Biochemist: The target is Ferredoxin-2, or possibly one domain of it: MTYVVTDNCIACKYTDCVEVCPVDCFYEGENTLVIHPDECIDCGVCEPECPADAIRPDTEPGMEDWVEFNRTYASQWPVITIKKDPMPDHKKYDGETGKREKYFSPNPGTGD

The starting binder is a nanobody, numbered sequentially along its chain: EVQLVESGGGLVQAGGSLRLFCAASGFTFINKLAAWLRQAPGKRREWVALILRDGTLLYADSVKDRFTISRDNAKNTVSLQMNSLKPEDTAIYFCARKSPGRGSLWGQGTQVTVSS

The two are predicted to dock like this:
């Protein structure tokens, strides 16, 4: 059981969620975040902190692909434990659908 | 040196009570997220109780109404009052802190054993 970061984070990367994670299981990409599914303790406190509603429980229908997306990049990207400024154009992309196919960058972020 | 030290664990009969303490050195708990987590043998760590930075208290469903987390700023401690203990509460209990601009810090844990 885990929480995962989904499409709504891409190109926004608000990072509010990072500040409340007691186990520091968020990892930073160039334009999104992921949760390491094996480090997450399923407490759910990060979910209401995301302004884009991007964080979902893995028990929601259709989340299996997002779990593997998060696992793939959590093993590659640097840990992020501190809130940062959102992506510069976050308002333009907030609420847009299909951002994984349009805008997702597999490149790592800078992390802490 | 920045450190958390848990204490107050022990052996107690089911239905009993214990109070755990988490003492901080090298920093203060003021305006920090504090957590109690636990891990039973062969199980994943699970959360028990949180104090958010704004003072909001949250509890896992399994301990709600039995456990109370609190912070004592004068003593620089966080505590966990555990009432109506059950054998399934048997675990090592860890205190953790999350600070702005820093990763989480953990104590070494204190054992709680609840006998039937």
């Amino acid at each position: 059981m885990t929480y995962v970061v989904t499409d709504n984070c891409i190109a926004c990367k608000y990072t509010d969620c990072v500040e409340v994670c007691p186990v520091d299981c968020f990892y930073e990409g160039e334009n999104t975040l992921v949760i390491h599914p094996d480090e997450c303790i399923d407490c759910g406190v990060c979910e209401p902190e995301c302004p884009a509603d991007a964080i979902r429980p893995d028990t929601e229908p259709g989340m299996e692909d997002w779990v593997e997306f998060n696992r793939t990049y959590a093993s590659q990207w640097p840990v992020i434990t501190i809130k940062k400024d959102p992506m510069p154009d976050h308002k333009k992309y907030d609420g847009e659908t299909g951002k994984r196919e349009k805008y997702f960058s597999p490149n790592p972020g800078t992390g802490d | 040196e920045v450190q958390l030290v848990e204490s107050g664990g022990g052996l107690v009969q089911a239905g009993g009570s214990l109070r755990l303490f988490c003492a901080a050195s090298g920093f203060t708990f003021i305006n920090k997220l504090a957590a109690w987590l636990r891990q039973a043998p062969g199980k994943r760590r699970e959360w028990v109780a949180l104090i958010l930075r704004d003072g909001t208290l949250l509890y896992a469903d399994s301990v709600k109404d039995r456990f109370t987390i609190s912070r004592d700023n004068a003593k620089n401690t966080v505590s966990l009052q555990m009432n109506s203990l059950k054998p399934e509460d048997t675990a090592i209990y860890f205190c953790a802190r999350k600070s702005p601009g820093r990763g989480s810090l953990w104590g070494q844990g204190t054992q709680v054993t609840v006998s039937s």

Where does it sit?

Structural biologist: On a mostly loop-built patch spanning target Glu19 to Asp24, Cys40 to Val45, and Thr81. The nanobody's CDRs and framework both contribute. Every structure and binding outcome here is computed, not measured. Each mutant is compared with the template, the best design so far.

Biochemist: Binder Arg102, in CDR3, only grazes target Thr81 and Ile82. Is complex formation predicted to be favoured or disfavoured by R102Q?

Structural biologist: Favoured, so this becomes the template. Gln102 makes equally faint contact, while binder Lys98 gains packing against target Cys21. The benefit may be indirect, through how the loop settles.

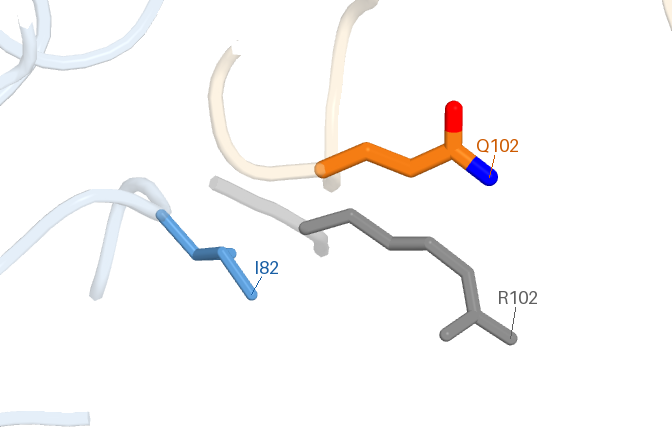
R102Q near target Ile82, with the old side chain gray, the new one orange and target residues blue. The close-ups each come from a single predicted structure, whose polar contacts are dashed; the description keeps to bonds found in a majority of the models.

Biochemist: Next door, Gly103 brushes target Asp24 and Thr81. Would G103L be an upgrade for predicted binding?

Structural biologist: No, a large downgrade, with no reliable pose. A branched, greasy side chain may suit this polar spot poorly.

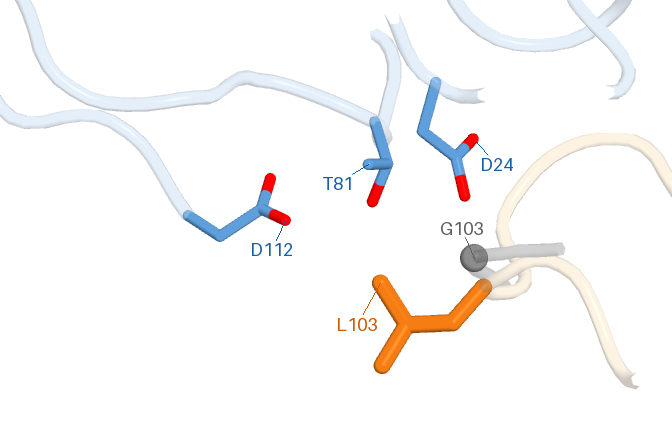
G103L with target Asp24, Thr81 and Asp112.

Biochemist: Also in CDR3, Ser99 skims target Glu19, and Gly101 makes a backbone hydrogen bond to it. Does S99V+G101P improve modelled recognition?

Structural biologist: No, recognition worsens, and the pose becomes uncertain. Both mutations restrict the backbone, but this pair cannot tell us which is responsible.

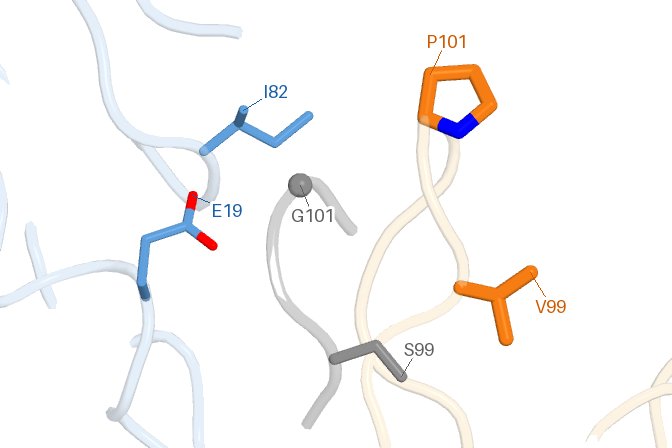
S99V+G101P laid onto the template's pose, with target Glu19 and Ile82.

Biochemist: Take S99T alone, at that light contact with Glu19. Does it cost any predicted binding?

Structural biologist: Yes, a great deal, and no dependable pose emerges. The contacts don't explain it; perhaps threonine's branching disturbs the loop.

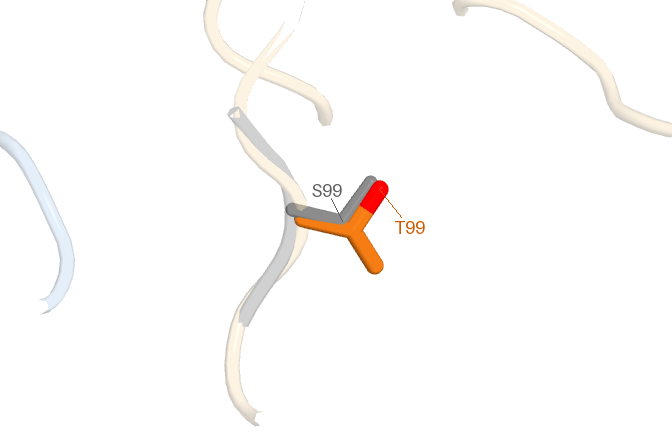
S99T, with no target residue close enough to be drawn.

Biochemist: S99K+G103N changes both the serine near target Glu19 and the glycine near Asp24 and Thr81. Is that bad news for modelled binding?

Structural biologist: Yes, very bad news. The binder has no convincing placement, although lysine might seem a match for glutamate. Either mutation could be responsible.

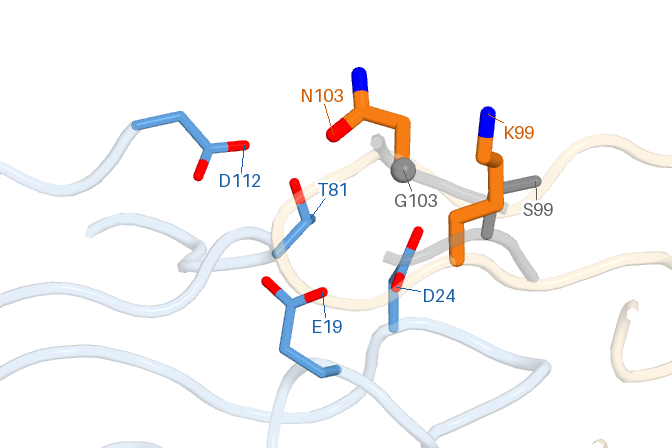
S99K+G103N laid onto the template's pose, with target Glu19, Asp24, Thr81 and Asp112.

Biochemist: Leu58, in CDR2, lies at the fringe of target Val45, and Gly103 at the fringe of Asp24 and Thr81. True or false: L58I+G103H would boost predicted affinity.

Structural biologist: False; it stays about level, and we keep the template. Ile58 remains peripheral, while His103 packs against and hydrogen-bonds to target Thr81 and Asp112. Binder Ser104 gains packing on Pro22, but binder Arg44, Leu50 and Ser104 lose contacts with Asp38, Cys43 and Cys21, respectively. The gains and losses may cancel.

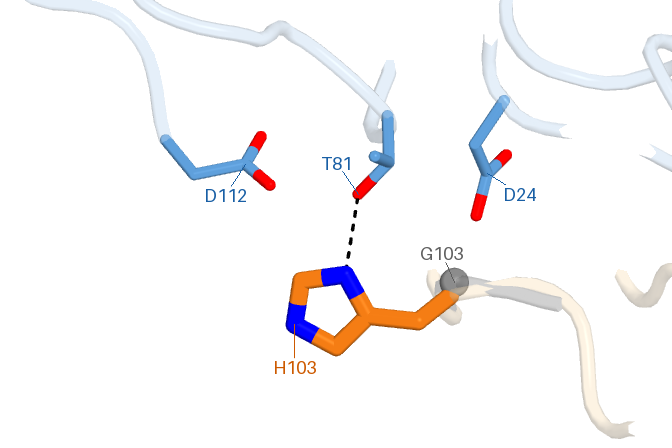
G103H with target Asp24, Thr81 and Asp112.

Biochemist: Leu52, in CDR2, rests against target Val45. Is the modelled complex favoured or disfavoured by L52V?

Structural biologist: Strongly disfavoured, with no trustworthy pose. Valine is still hydrophobic, but probably too short to reach Val45.

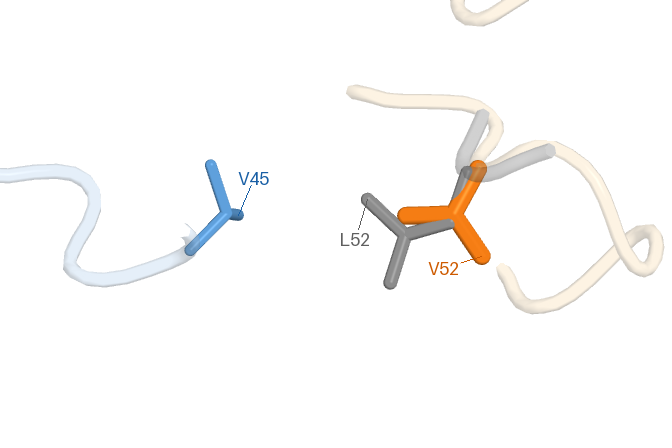
L52V laid onto the template's pose, with target Val45.

Biochemist: Lys98, in CDR3, forms a salt bridge with target Asp24, hydrogen-bonds to the Val18 and Thr81 backbones, and lies along Glu19, Val20 and Cys21. Suppose someone swaps in K98H. Is that a predicted upgrade?

Structural biologist: No, a severe downgrade that leaves the pose unresolved. Histidine is shorter and mostly neutral, so it probably cannot replace lysine's long chain and charged tip.

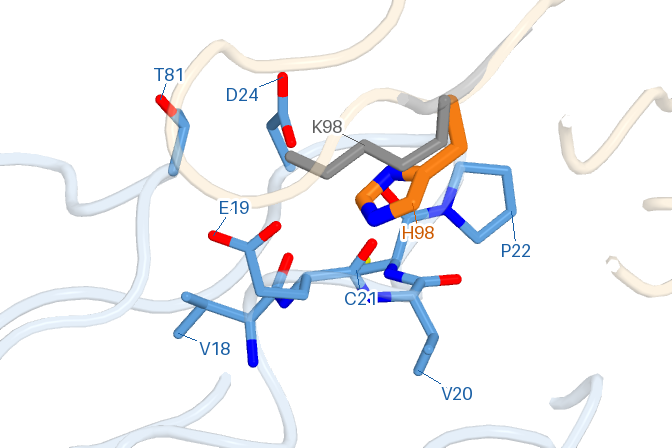
K98H laid onto the template's pose, with target Val18 through Pro22, Asp24 and Thr81.

Biochemist: Ser104, in CDR3, hydrogen-bonds to the backbone of target Cys21 and Pro22, and uses both backbone and side chain to bond with Asp24. Does S104Y confer better predicted recognition?

Structural biologist: No, recognition worsens sharply, and no clear pose is found. The ring is probably too bulky for such close quarters.

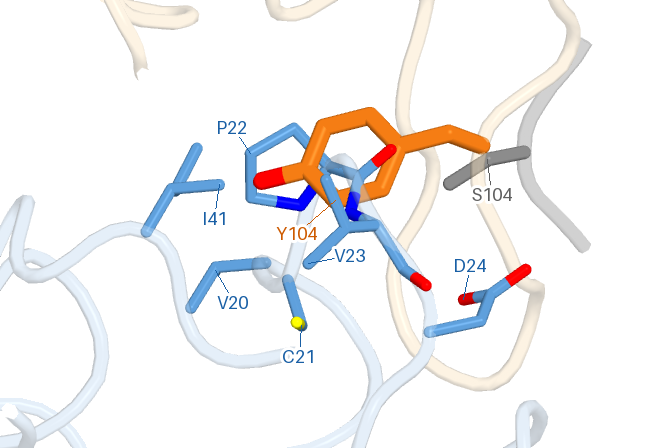
S104Y laid onto the template's pose, with target Val20 through Asp24 and Ile41.

Biochemist: Arg53, in CDR2, pairs with target Glu19 in the starting design but has no steady contact in this template. Does R53Y cost us any computed binding?

Structural biologist: No, it gains a great deal and becomes the template. Tyr53 hydrogen-bonds to the Glu19 backbone and packs against Glu19 and Val20. Binder Ser104 gains packing on Pro22, while Arg44 lets go of Asp38 and Lys98 of Val20. A rigid ring with a hydroxyl seems to suit this partly hydrophobic edge better than a mobile charge.

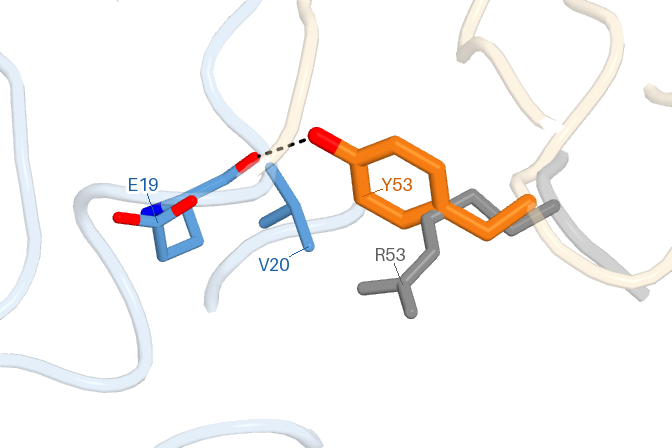
R53Y with target Glu19 and Val20.

Biochemist: Ser104 now packs against target Pro22 and hydrogen-bonds to it and to Asp24. Is S104R bad news for predicted binding?

Structural biologist: Yes, very bad news, with no credible pose. As with tyrosine, size is the likely problem, despite the acidic neighbour.

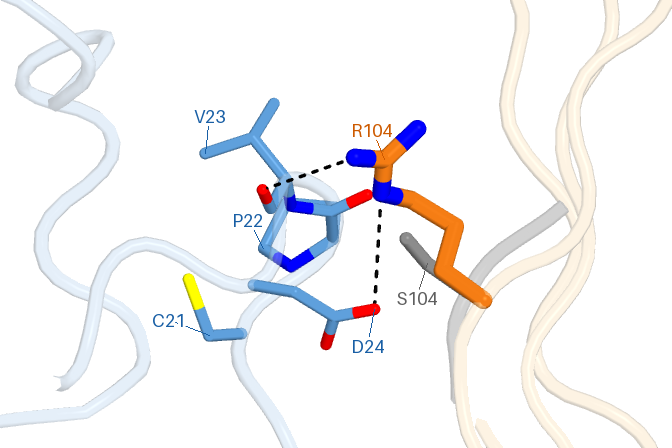
S104R with target Cys21, Pro22, Val23 and Asp24.

Biochemist: Tyr53 holds target Glu19 and Val20, and Gly101's backbone bonds to Glu19. True or false: Y53K+G101N would raise modelled affinity.

Structural biologist: False; it drops steeply. Asn101 keeps the backbone bond, but Lys53 finds no lasting partner, and the contact shifts that accompanied tyrosine reverse. Losing the ring is the likelier cause, though asparagine may contribute.

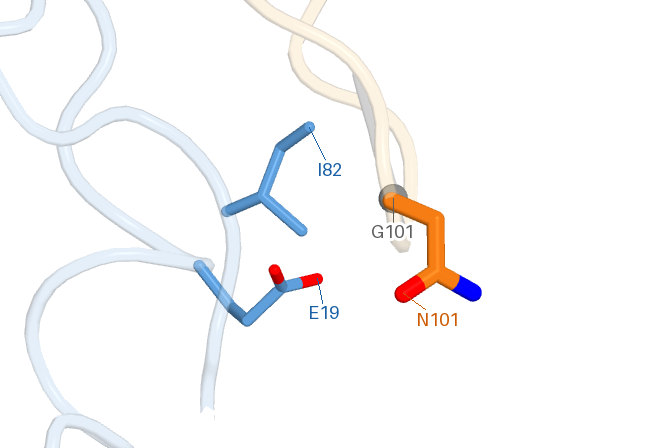
G101N with target Glu19 and Ile82.

Biochemist: Gln102 just reaches target Thr81 and Ile82. Does Q102H favour or disfavour the predicted complex?

Structural biologist: Neither; formation is essentially unaffected, so glutamine stays. His102 is just as marginal, which may explain why the swap matters little.

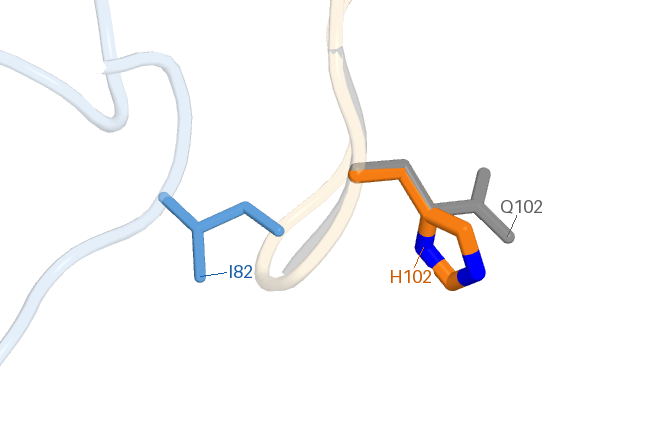
Q102H near target Ile82.

Biochemist: Would G101P by itself, at that backbone bond to target Glu19, upgrade predicted binding?

Structural biologist: No, it is a large downgrade, without a settled pose. Proline lacks a backbone NH and restricts the turn; either could disrupt a bond that glycine and asparagine both make.

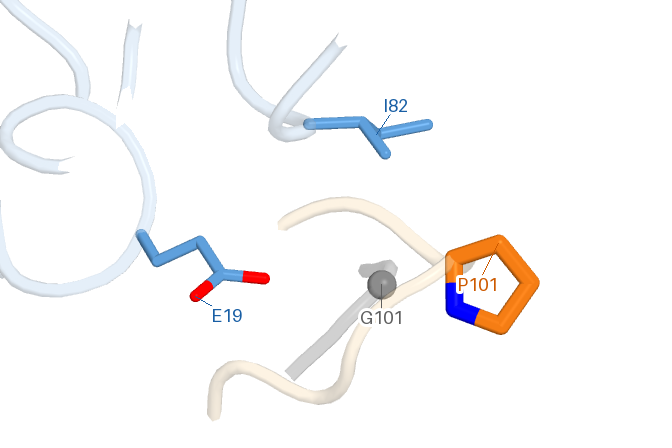
G101P with target Glu19 and Ile82.

Biochemist: Gly103 has little contact with target Asp24 and Thr81, whereas Ser104 bonds to Pro22 and Asp24. Does G103P+S104G improve computed recognition?

Structural biologist: Yes, recognition improves, making this the template. Pro103 packs against Thr81, and Gly104 keeps the backbone bond to Asp24 while giving up serine's other contacts. Binder Arg45 gains packing on Val23, and Lys98 regains Val20. Proline and glycine may form a better-fitting turn, but neither can be credited alone.

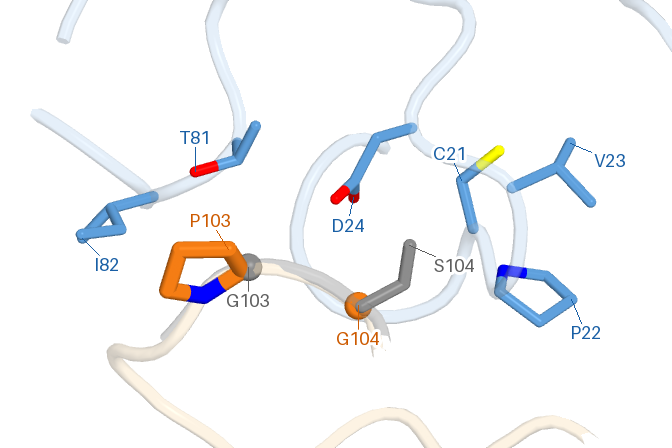
G103P+S104G with target Cys21 through Asp24, Thr81 and Ile82.

Biochemist: Here Tyr53 bonds to the target's Glu19 backbone and leans on Val20. Does Y53R cost anything in predicted binding?

Structural biologist: Yes, much is lost, so tyrosine stays. Arg53 makes no stable contact, and binder Ala35 and Leu52 lose their packing on Pro22 and Val45. The ring may help seat its neighbours too.

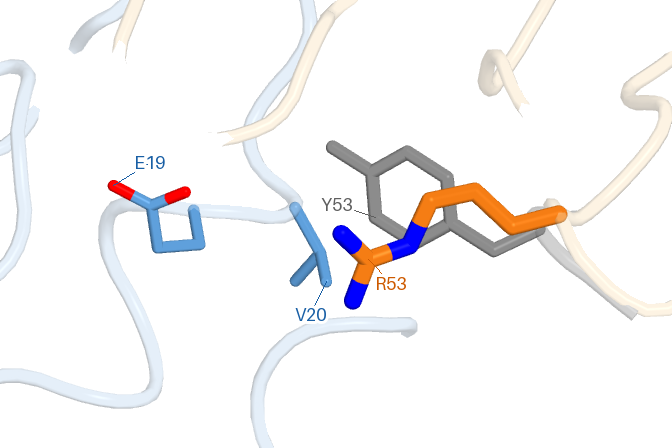
Y53R with target Glu19 and Val20.

Biochemist: Which design comes out best overall?

Structural biologist: The one carrying R53Y+R102Q+G103P+S104G, which has a confidently modelled interface and is predicted to bind far better than the start: EVQLVESGGGLVQAGGSLRLFCAASGFTFINKLAAWLRQAPGKRREWVALILYDGTLLYADSVKDRFTISRDNAKNTVSLQMNSLKPEDTAIYFCARKSPGQPGLWGQGTQVTVSS

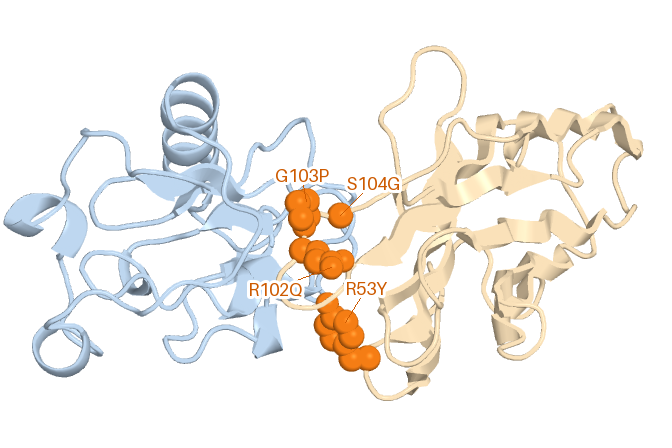
The whole final complex, with the target pale blue, the binder pale orange and side chains that differ from the start as orange spheres.

Biochemist: So what does this target want from a binder?

Structural biologist: The predictions favour lysine at binder position 98, reaching target Asp24 and the Thr81 backbone; tyrosine at 53, against Glu19 and Val20; and leucine at 52, reaching Val45. In CDR3 they favour serine at 99, a backbone at 101 that can bond to Glu19, glutamine or histidine at 102, and proline followed by glycine at 103 and 104.

The modelled interface also rests on binder Leu33 and Ala35 against Pro22, Arg45 and Trp106 against Val23, and Arg44, Trp47 and Leu50 along the target's Pro37 to Cys43 loop, though no mutant probes these positions.

The predictions argue against shortening 52 or 98, threonine at 99, proline at 101, leucine at 103 and bulk at 104. Although the site is acidic, every mutant that introduces lysine or arginine is predicted to bind worse, so fit appears to matter more than added positive charge.